The starting design is a nanobody aimed at a PAS domain-containing protein from Anaerolineae.

Target sequence: MKKITKLPAFIHTVDANDVLTDVNDHWLRFAQQNDAPHLTRQVVIGHSLWDFIAGFETPHLYKLMMQQVRQSQRRLVFTYRCDSPNFRRYMQMEIVPLAHQGLEYRNYLLREEPRDRVRLLDPTIGRNQELLMMCSWCNRVHCDNVWLPVEDAVKTLGLFALSELPQITHGICPDCALSFKNLT

Starting nanobody: QVQLQESGGGSVQAGGSLKLSCAASGRTLSNYLIGWFRQAPGQDREFVATITKRGGTSYADSVKGRFTISRDNAKNTGYLQMNSLKPEDTAVYYCAAGEFDLLFPVPKGYYWGQGTQVTVSS

The predicted pose of the binder on its target:
Amino acid sequence: MKKITKLPAFIHTVDANDVLTDVNDHWLRFAQQNDAPHLTRQVVIGHSLWDFIAGFETPHLYKLMMQQVRQSQRRLVFTYRCDSPNFRRYMQMEIVPLAHQGLEYRNYLLREEPRDRVRLLDPTIGRNQELLMMCSWCNRVHCDNVWLPVEDAVKTLGLFALSELPQITHGICPDCALSFKNLT
Amino acid sequence: QVQLQESGGGSVQAGGSLKLSCAASGRTLSNYLIGWFRQAPGQDREFVATITKRGGTSYADSVKGRFTISRDNAKNTGYLQMNSLKPEDTAVYYCAAGEFDLLFPVPKGYYWGQGTQVTVSS
């Protein structure tokens, strides 16, 4: 079992209009170390946060949380999943109010666990016309009347043998929806 | 996988113009940050320009006012218009496309083209 210690946060800030105002050195070093040399302050600062966020449901949920932080002036702290095909990734986000309706985002990678490759999450795999809903927060997949971890969903739906996989669409599961309402 | 192919390179005299293209296949570029980089012999790779999915642009100081990056999402192609070319602009030019989520700054996909040579003679 890996020992988890407090890791440096990946930090970025936005102004009242969601325009990026800063990123910290840890964020920049990580981008450079992962062969993304064009991700510099010069490239990201002064542009909308939403230019750099993937998906359609994720922006909506974050806008609601940002509105709540700005209105209440209390930070929000929550965990979420940001899995890749080969890794389970457990994340913590803090959204912290700043002066003048600015916000600071603090992202912590709490734990990264290797796993057998999950083809459903592999963007290079061909997709058919079927849709599977995945929760943007916990990454569980909707299977009939239950939400299952991606590994279990693949087994339950018999997906690993298919040459083309369903497309992933994003939503929010009931447990995360309740948690989100309790945060806001 | 995203596959990127540059084109439009070649030889030109100082003061001339060239337009580079970066055509993508495999996936659409509409959600990608598109960038151009260049590398002269014996030099490190140098940032030239980027364009965000919503059209925000950034340029290296050495090319500001002379180069213009653009994108045509319908054609799945990025462009670099290079005007007032100088011998110092001679390099192999590489297109790059990156998908990342700023909420967690780990690239979700980051791809390079094979490069196209640009030669500017005095």

Residues are numbered sequentially along each chain, without an antibody numbering scheme. The binder's CDR2 lies against the target's Val43, His47 and Asp51, while its CDR3 reaches into a largely hydrophobic patch around target Trp27, Leu49, Phe52 and Tyr62. Several binder side chains surround the target's His38.

Every structure and outcome here is computed, not measured. Each mutant is built on and compared with the best design so far, called the reference.

## Tyrosine at 50

Does Thr50Tyr show enhanced predicted affinity over the reference? No, it is greatly diminished. The binder's threonine rests against target His38 and Val43, and the mutant has no reliable placement. A bulky ring probably doesn't fit here.

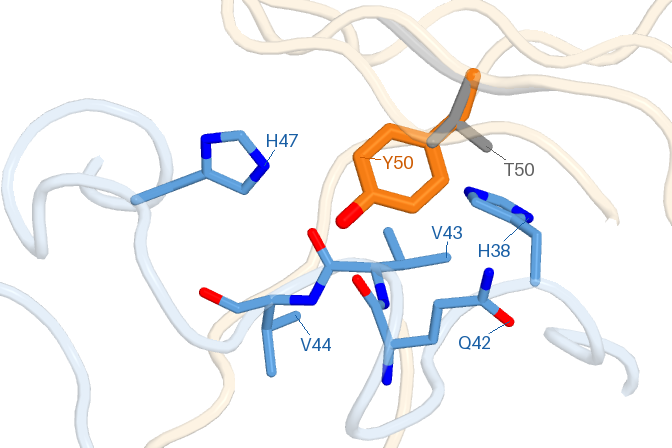
Thr50Tyr overlaid on the earlier pose near target His38 and Val43, with the old side chain gray, the new one orange and target residues blue. These views use one predicted model apiece and draw its polar contacts as dashes; only those that persist from model to model count as bonds in the text.

## Phenylalanine at 54

Arg54Phe: keep or toss? Toss; predicted binding worsens. The arginine forms a salt bridge with target Asp51, which an uncharged ring cannot do. That may be why the mutant's pose is uncertain.

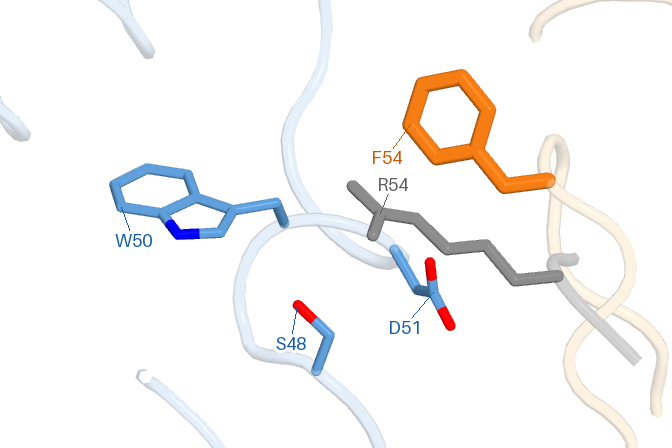
Arg54Phe beside target Trp50 and Asp51.

## Changes across the three loops

What do Leu33Phe, Gly56Ser, Phe104Trp and Val106Gly do to predicted binding? It becomes much weaker. Three positions grow, while binder position 106 gives up the side chain that meets target Phe30. With no dependable pose, no single replacement can be blamed.

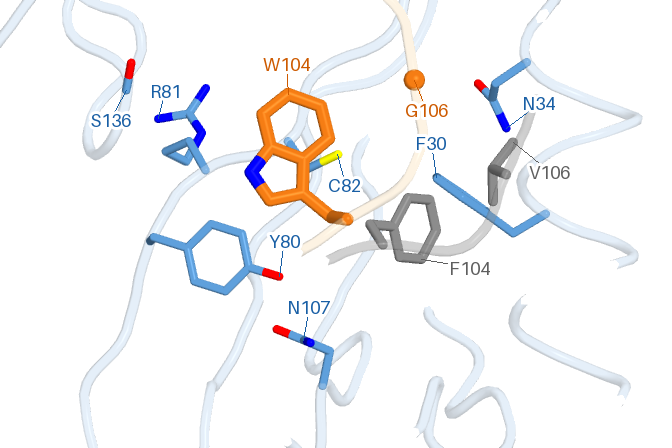
Phe104Trp and Val106Gly near target Phe30, Tyr80 and Cys82.

## Reworking CDR3

Do Leu102Val, Phe104Gln, Pro105Ala and Val106Ile enhance predicted affinity? No, it is comparable. Binder Val102 leaves the leucine's hydrophobic site for target Ala54, Ser136 and His170. Meanwhile, binder Gln104 hydrogen-bonds to target Tyr80, the Ala105 backbone bonds to target Trp27, and Ile106 stays against target Phe30. Gains and losses may cancel.

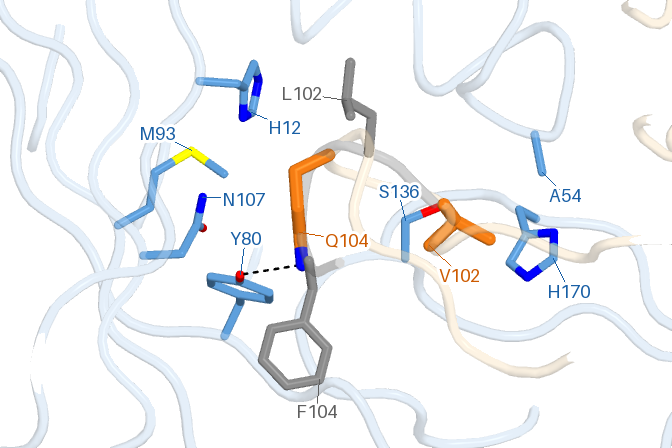
Leu102Val and Phe104Gln near target Ala54, Tyr80 and His170, with the old binder overlaid on the new pose.

## Glutamine at 104

Phe104Gln alone: keep or toss? Keep; predicted binding improves greatly, and this becomes the reference. The phenylalanine only grazes target Tyr80 and Cys82, whereas glutamine settles against Cys82. Binder Pro105 gains contacts with target Arg89 and Met91, and binder Val106 with target Ser84. The slimmer, polar side chain seems to let the loop seat better.

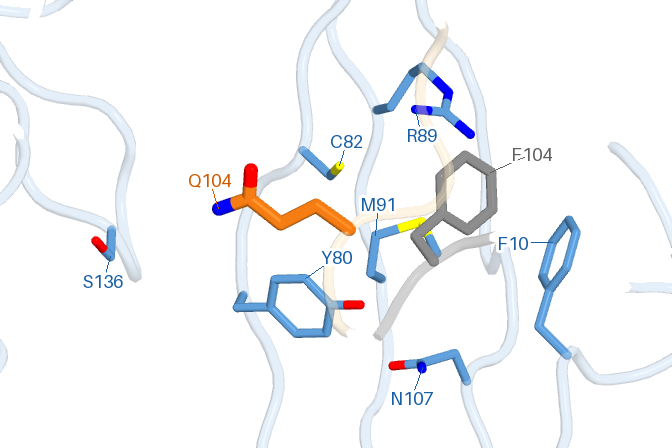
Phe104Gln among target Tyr80, Cys82, Arg89 and Met91.

## Arginine at 56

How does Gly56Arg affect predicted binding? It becomes much weaker. The glycine sits at the edge of target His47, and the mutant finds no convincing pose. Target Asp51 offers an opposite charge nearby, so the contacts don't explain the loss.

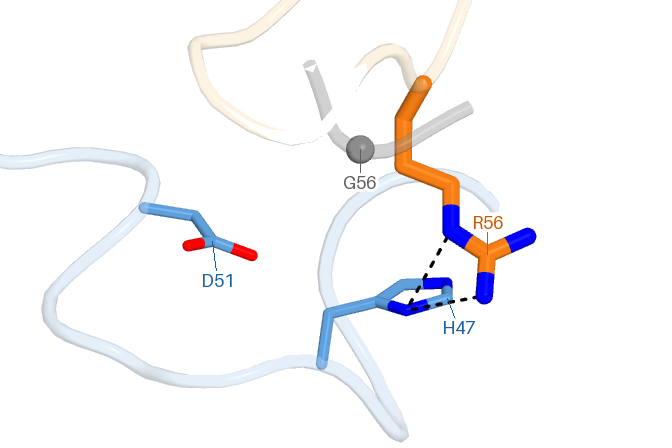
Gly56Arg near target His47 and Asp51.

## Positions 33, 52, 103 and 107

Is predicted affinity enhanced by Leu33Met, Thr52Asn, Leu103Ile and Pro107Ala? No, it falls sharply. The original residues meet target His38, Asp51, Tyr62 and Phe30, respectively. Reshaping them together leaves the pose unresolved and the cause unclear.

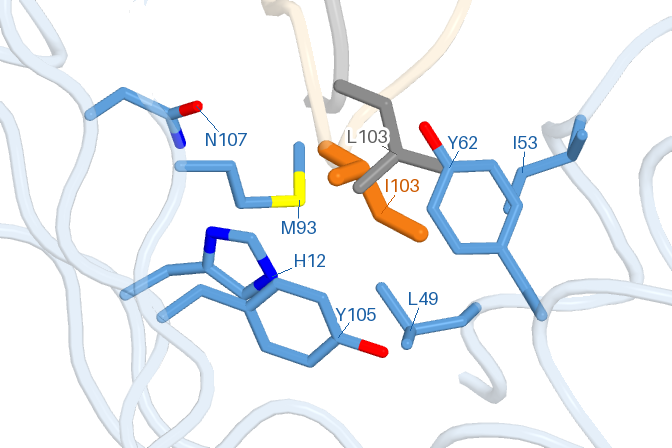
Leu103Ile near target Ile53, Tyr62 and Tyr105.

## Alanine at 107

Pro107Ala by itself: keep or toss? Toss; predicted binding is far worse. The proline leans on target Phe30 and Asn34, while alanine only brushes Asn34 and Ala36. The recently gained contacts with target Arg89 and Ser84 also vanish, suggesting that the rigid proline supports this version of the loop.

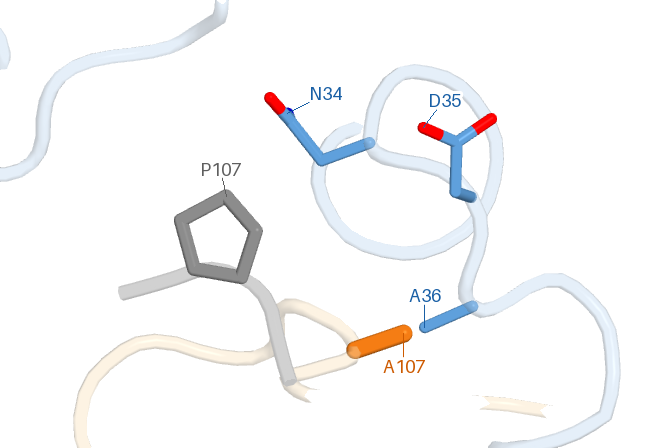
Pro107Ala near target Asn34, Asp35 and Ala36, with the old binder overlaid on the new pose.

## Polar changes in CDR2 and CDR3

What follows from Gly56Ser, Ser58His, Asp101Glu and Leu102Ser? Predicted binding becomes much weaker, and no pose is trustworthy. Binder Leu102 normally nestles among target Leu20, Trp27, Leu49 and Phe52, a greasy site that a small, polar serine would fill poorly. That is a plausible cause, though this mutant doesn't isolate it.

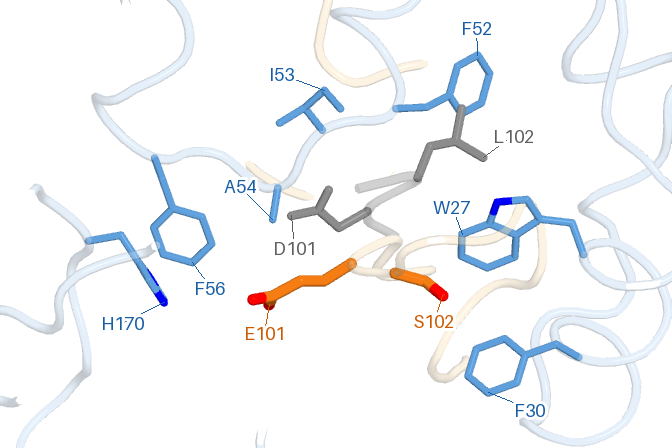
Leu102Ser and Asp101Glu overlaid on the earlier pose near target Trp27, Phe52 and Ile53.

## Positions 50, 103, 107 and 110

Do Thr50Val, Leu103Asn, Pro107Ala and Tyr110Asn enhance predicted affinity? Yes, and all four pass into the new reference.

Binder Val50 keeps the contact with target Val43. Where binder Leu103 offered a hydrophobic side chain to target Ile53, Tyr62 and Tyr105, asparagine hydrogen-bonds to His12 and Tyr105. Binder Ala107 makes a backbone hydrogen bond with target Asn34, and binder Asn110 trades the tyrosine's bond to target His38 for bonds to Asp35.

This polar network may explain the gain, but the credit belongs to the group. Pro107Ala, costly alone, is at least tolerated in this company.

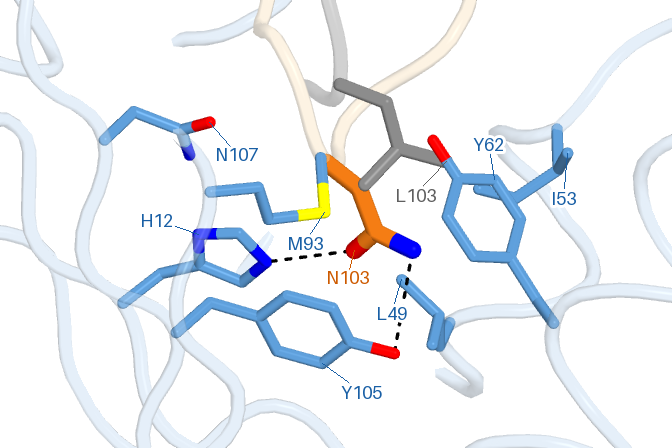
Leu103Asn among target His12, Tyr62 and Tyr105.

## Phenylalanine at 106

Val106Phe: keep or toss? Toss; predicted binding worsens. The ring retains valine's contacts with target Phe30 and Cys82 and reaches Phe10 and Met91. However, binder Ala107 loses its backbone bond to target Asn34, so the extra bulk may displace the loop.

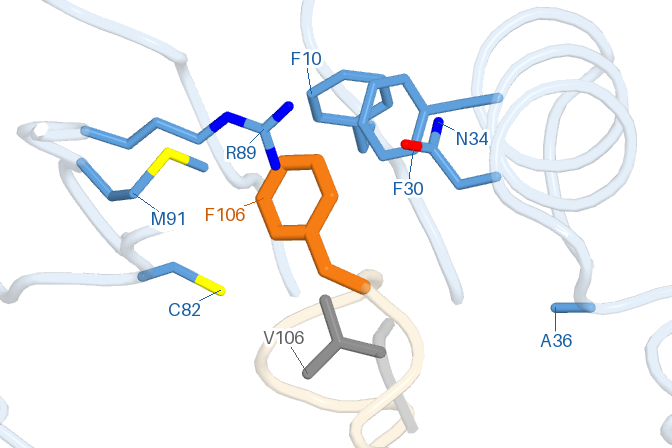
Val106Phe among target Phe10, Phe30, Cys82 and Met91.

## Returning to 56

What does Gly56Arg do to predicted binding in the current reference? It becomes stronger, and the replacement is carried forward. Where glycine hardly reached the target, arginine hydrogen-bonds to target His47 and forms a salt bridge with Asp51. The same replacement failed earlier, so its value apparently depends on the intervening changes at binder positions 50, 103, 107 and 110.

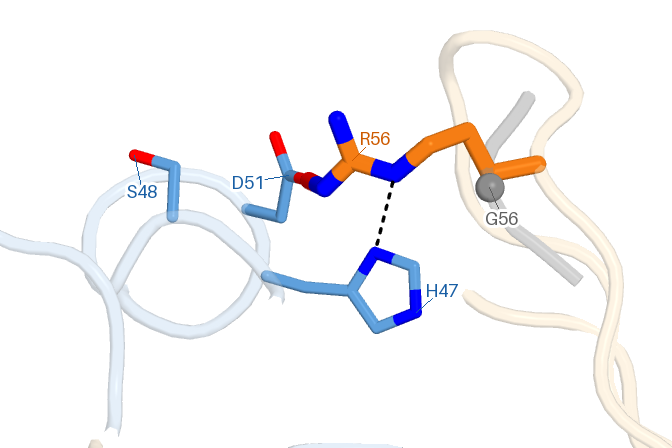
Gly56Arg beside target His47, Ser48 and Asp51.

## Positions 50, 54, 100 and 106

Do Val50Ile, Arg54His, Phe100Leu and Val106Tyr enhance predicted affinity? No, it is greatly diminished. The pose shifts, binder His54 lacks the salt bridge to target Asp51, and binder Leu100 loses the backbone bond to target Ala54. Binder Ile50 keeps valine's partners and Tyr106 reaches more target surface, but apparently without compensating.

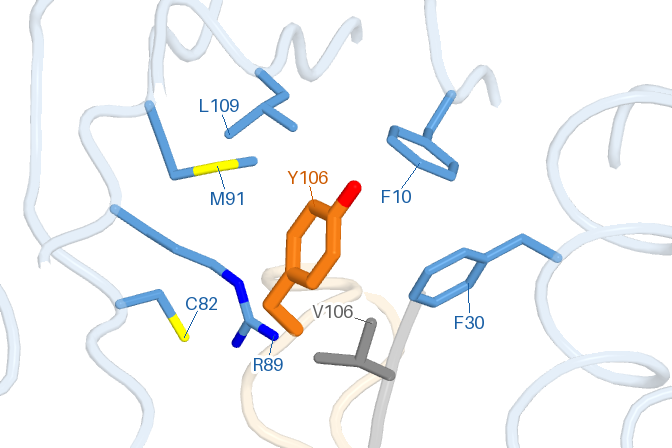
Val106Tyr near target Phe10, Phe30 and Arg89, with the old binder overlaid on the new pose.

## Aspartate at 96

Ala96Asp: keep or toss? Toss; predicted binding worsens greatly. The alanine bonds to target His38 through its backbone, and aspartate also hydrogen-bonds to that histidine. The contacts don't explain the drop, though burying a charge could be costly.

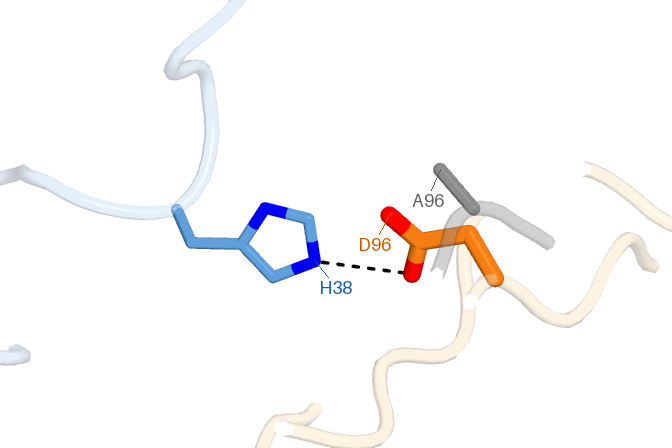
Ala96Asp beside target His38.

## Leucine at 35

What is the predicted consequence of Gly35Leu? Binding becomes much weaker. Leucine presses against target His38, which glycine only skims, but the binder loses contacts with target Pro37 and Val43, along with its Arg56 salt bridge. The added bulk probably wedges the surfaces apart.

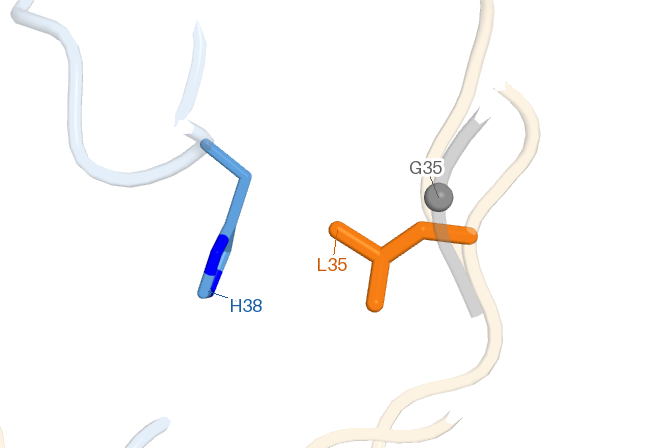
Gly35Leu beside target His38.

## Moving a charge

Do Gly26Ala, Tyr59Ser, Asp101Asn and Gln104Glu enhance predicted affinity? No, it drops steeply. Binder Glu104 gains a salt bridge with target Arg89, and binder Ser59 keeps the backbone bond to target Gln42. But binder positions 26 and 101 lose their hydrogen bonds to target Gln129 and Tyr62, and the Arg56 salt bridge goes too. These losses plausibly outweigh the gain.

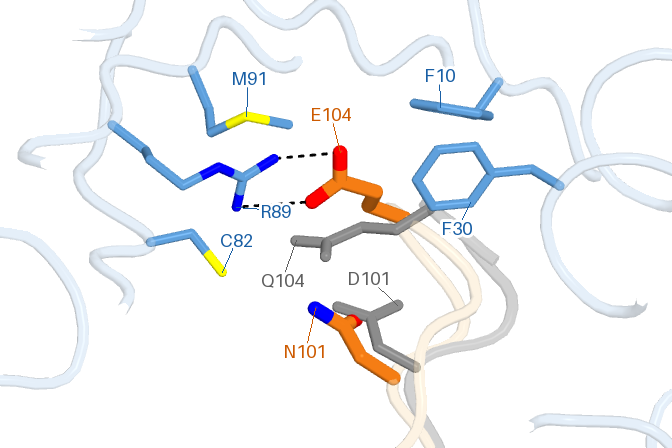
Gln104Glu and Asp101Asn near target Phe30, Cys82 and Arg89, with the old binder overlaid on the new pose.

## Positions 35, 54, 100 and 104

Gly35Tyr, Arg54Glu, Phe100Ile and Gln104Val: keep or toss? Toss; predicted binding is far worse. Binder Glu54 puts a negative charge beside target Asp51, and Tyr35 finds no steady partner. In a shifted pose, binder Ile100 and Val104 lose their predecessors' contacts with target His38 and Tyr80, respectively. Charge repulsion is a likely contributor, but it isn't isolated.

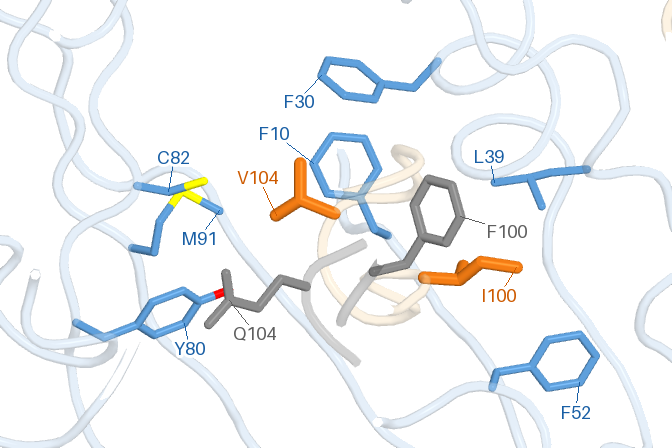
Gln104Val and Phe100Ile near target Phe30, Leu39, Phe52 and Cys82.

## Aliphatic replacements

How do Val50Ile, Arg56Leu, Phe100Leu and Leu102Ile affect predicted binding? It becomes much weaker, and the pose moves. Binder Leu56 cannot form a salt bridge with target Asp51, Ile50 loses target Val43, and Leu100 loses target His38. Binder Ile102 stays in the hydrophobic site but drops the backbone bond to target Trp27. Any of these could contribute.

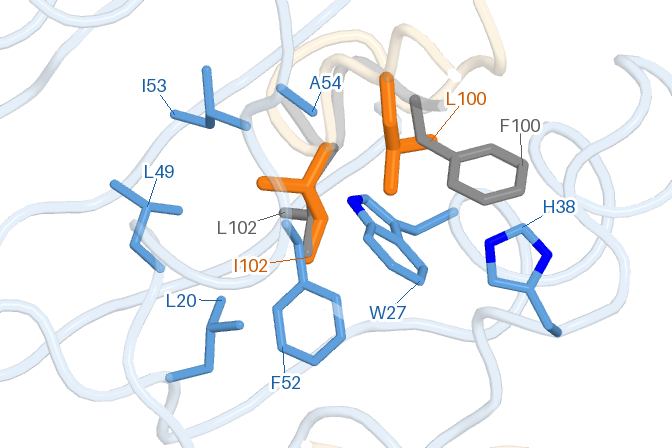
Leu102Ile and Phe100Leu near target Trp27, His38, Leu49 and Phe52.

## What the target favors

The best design overall carries Thr50Val, Gly56Arg, Leu103Asn, Phe104Gln, Pro107Ala and Tyr110Asn. It is predicted to bind far better than the starting design, with a confidently modelled interface.

Final nanobody: QVQLQESGGGSVQAGGSLKLSCAASGRTLSNYLIGWFRQAPGQDREFVAVITKRGRTSYADSVKGRFTISRDNAKNTGYLQMNSLKPEDTAVYYCAAGEFDLNQPVAKGNYWGQGTQVTVSS

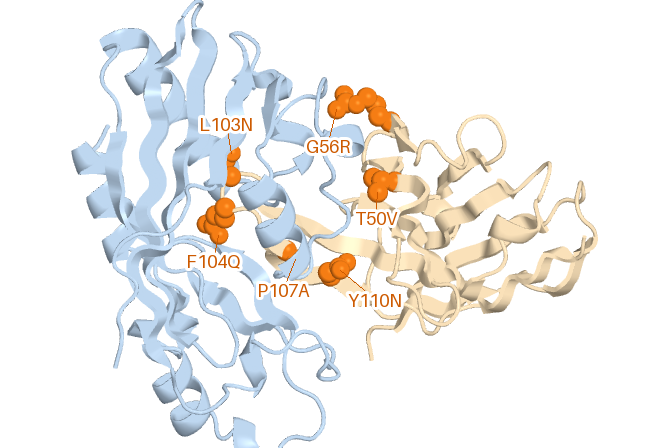
The final complex, with the target pale blue, the binder pale orange and side chains that differ from the start as orange spheres.

The predictions favor a CDR3 with a hydrophobic anchor and polar neighbors. Binder Leu102 fills the site around target Trp27, Leu49 and Phe52, with Phe100 alongside, although neither was tested alone. Glutamine beats phenylalanine at binder position 104, and valine beats it at 106. Binder Asn103, Ala107 and Asn110 supply hydrogen bonds to target His12, Tyr105, Asn34 and Asp35, and are supported only as a group with Val50.

In CDR2, the predictions favor positive charge facing target Asp51: arginine at binder position 54, and at 56 once that group is in place. Around target His38, they favor small, uncharged residues, namely binder Gly35, Val50 and Ala96. Avoid adding bulk or negative charge there, avoid removing the arginines, and don't assume that a replacement's predicted effect carries over from one background to another.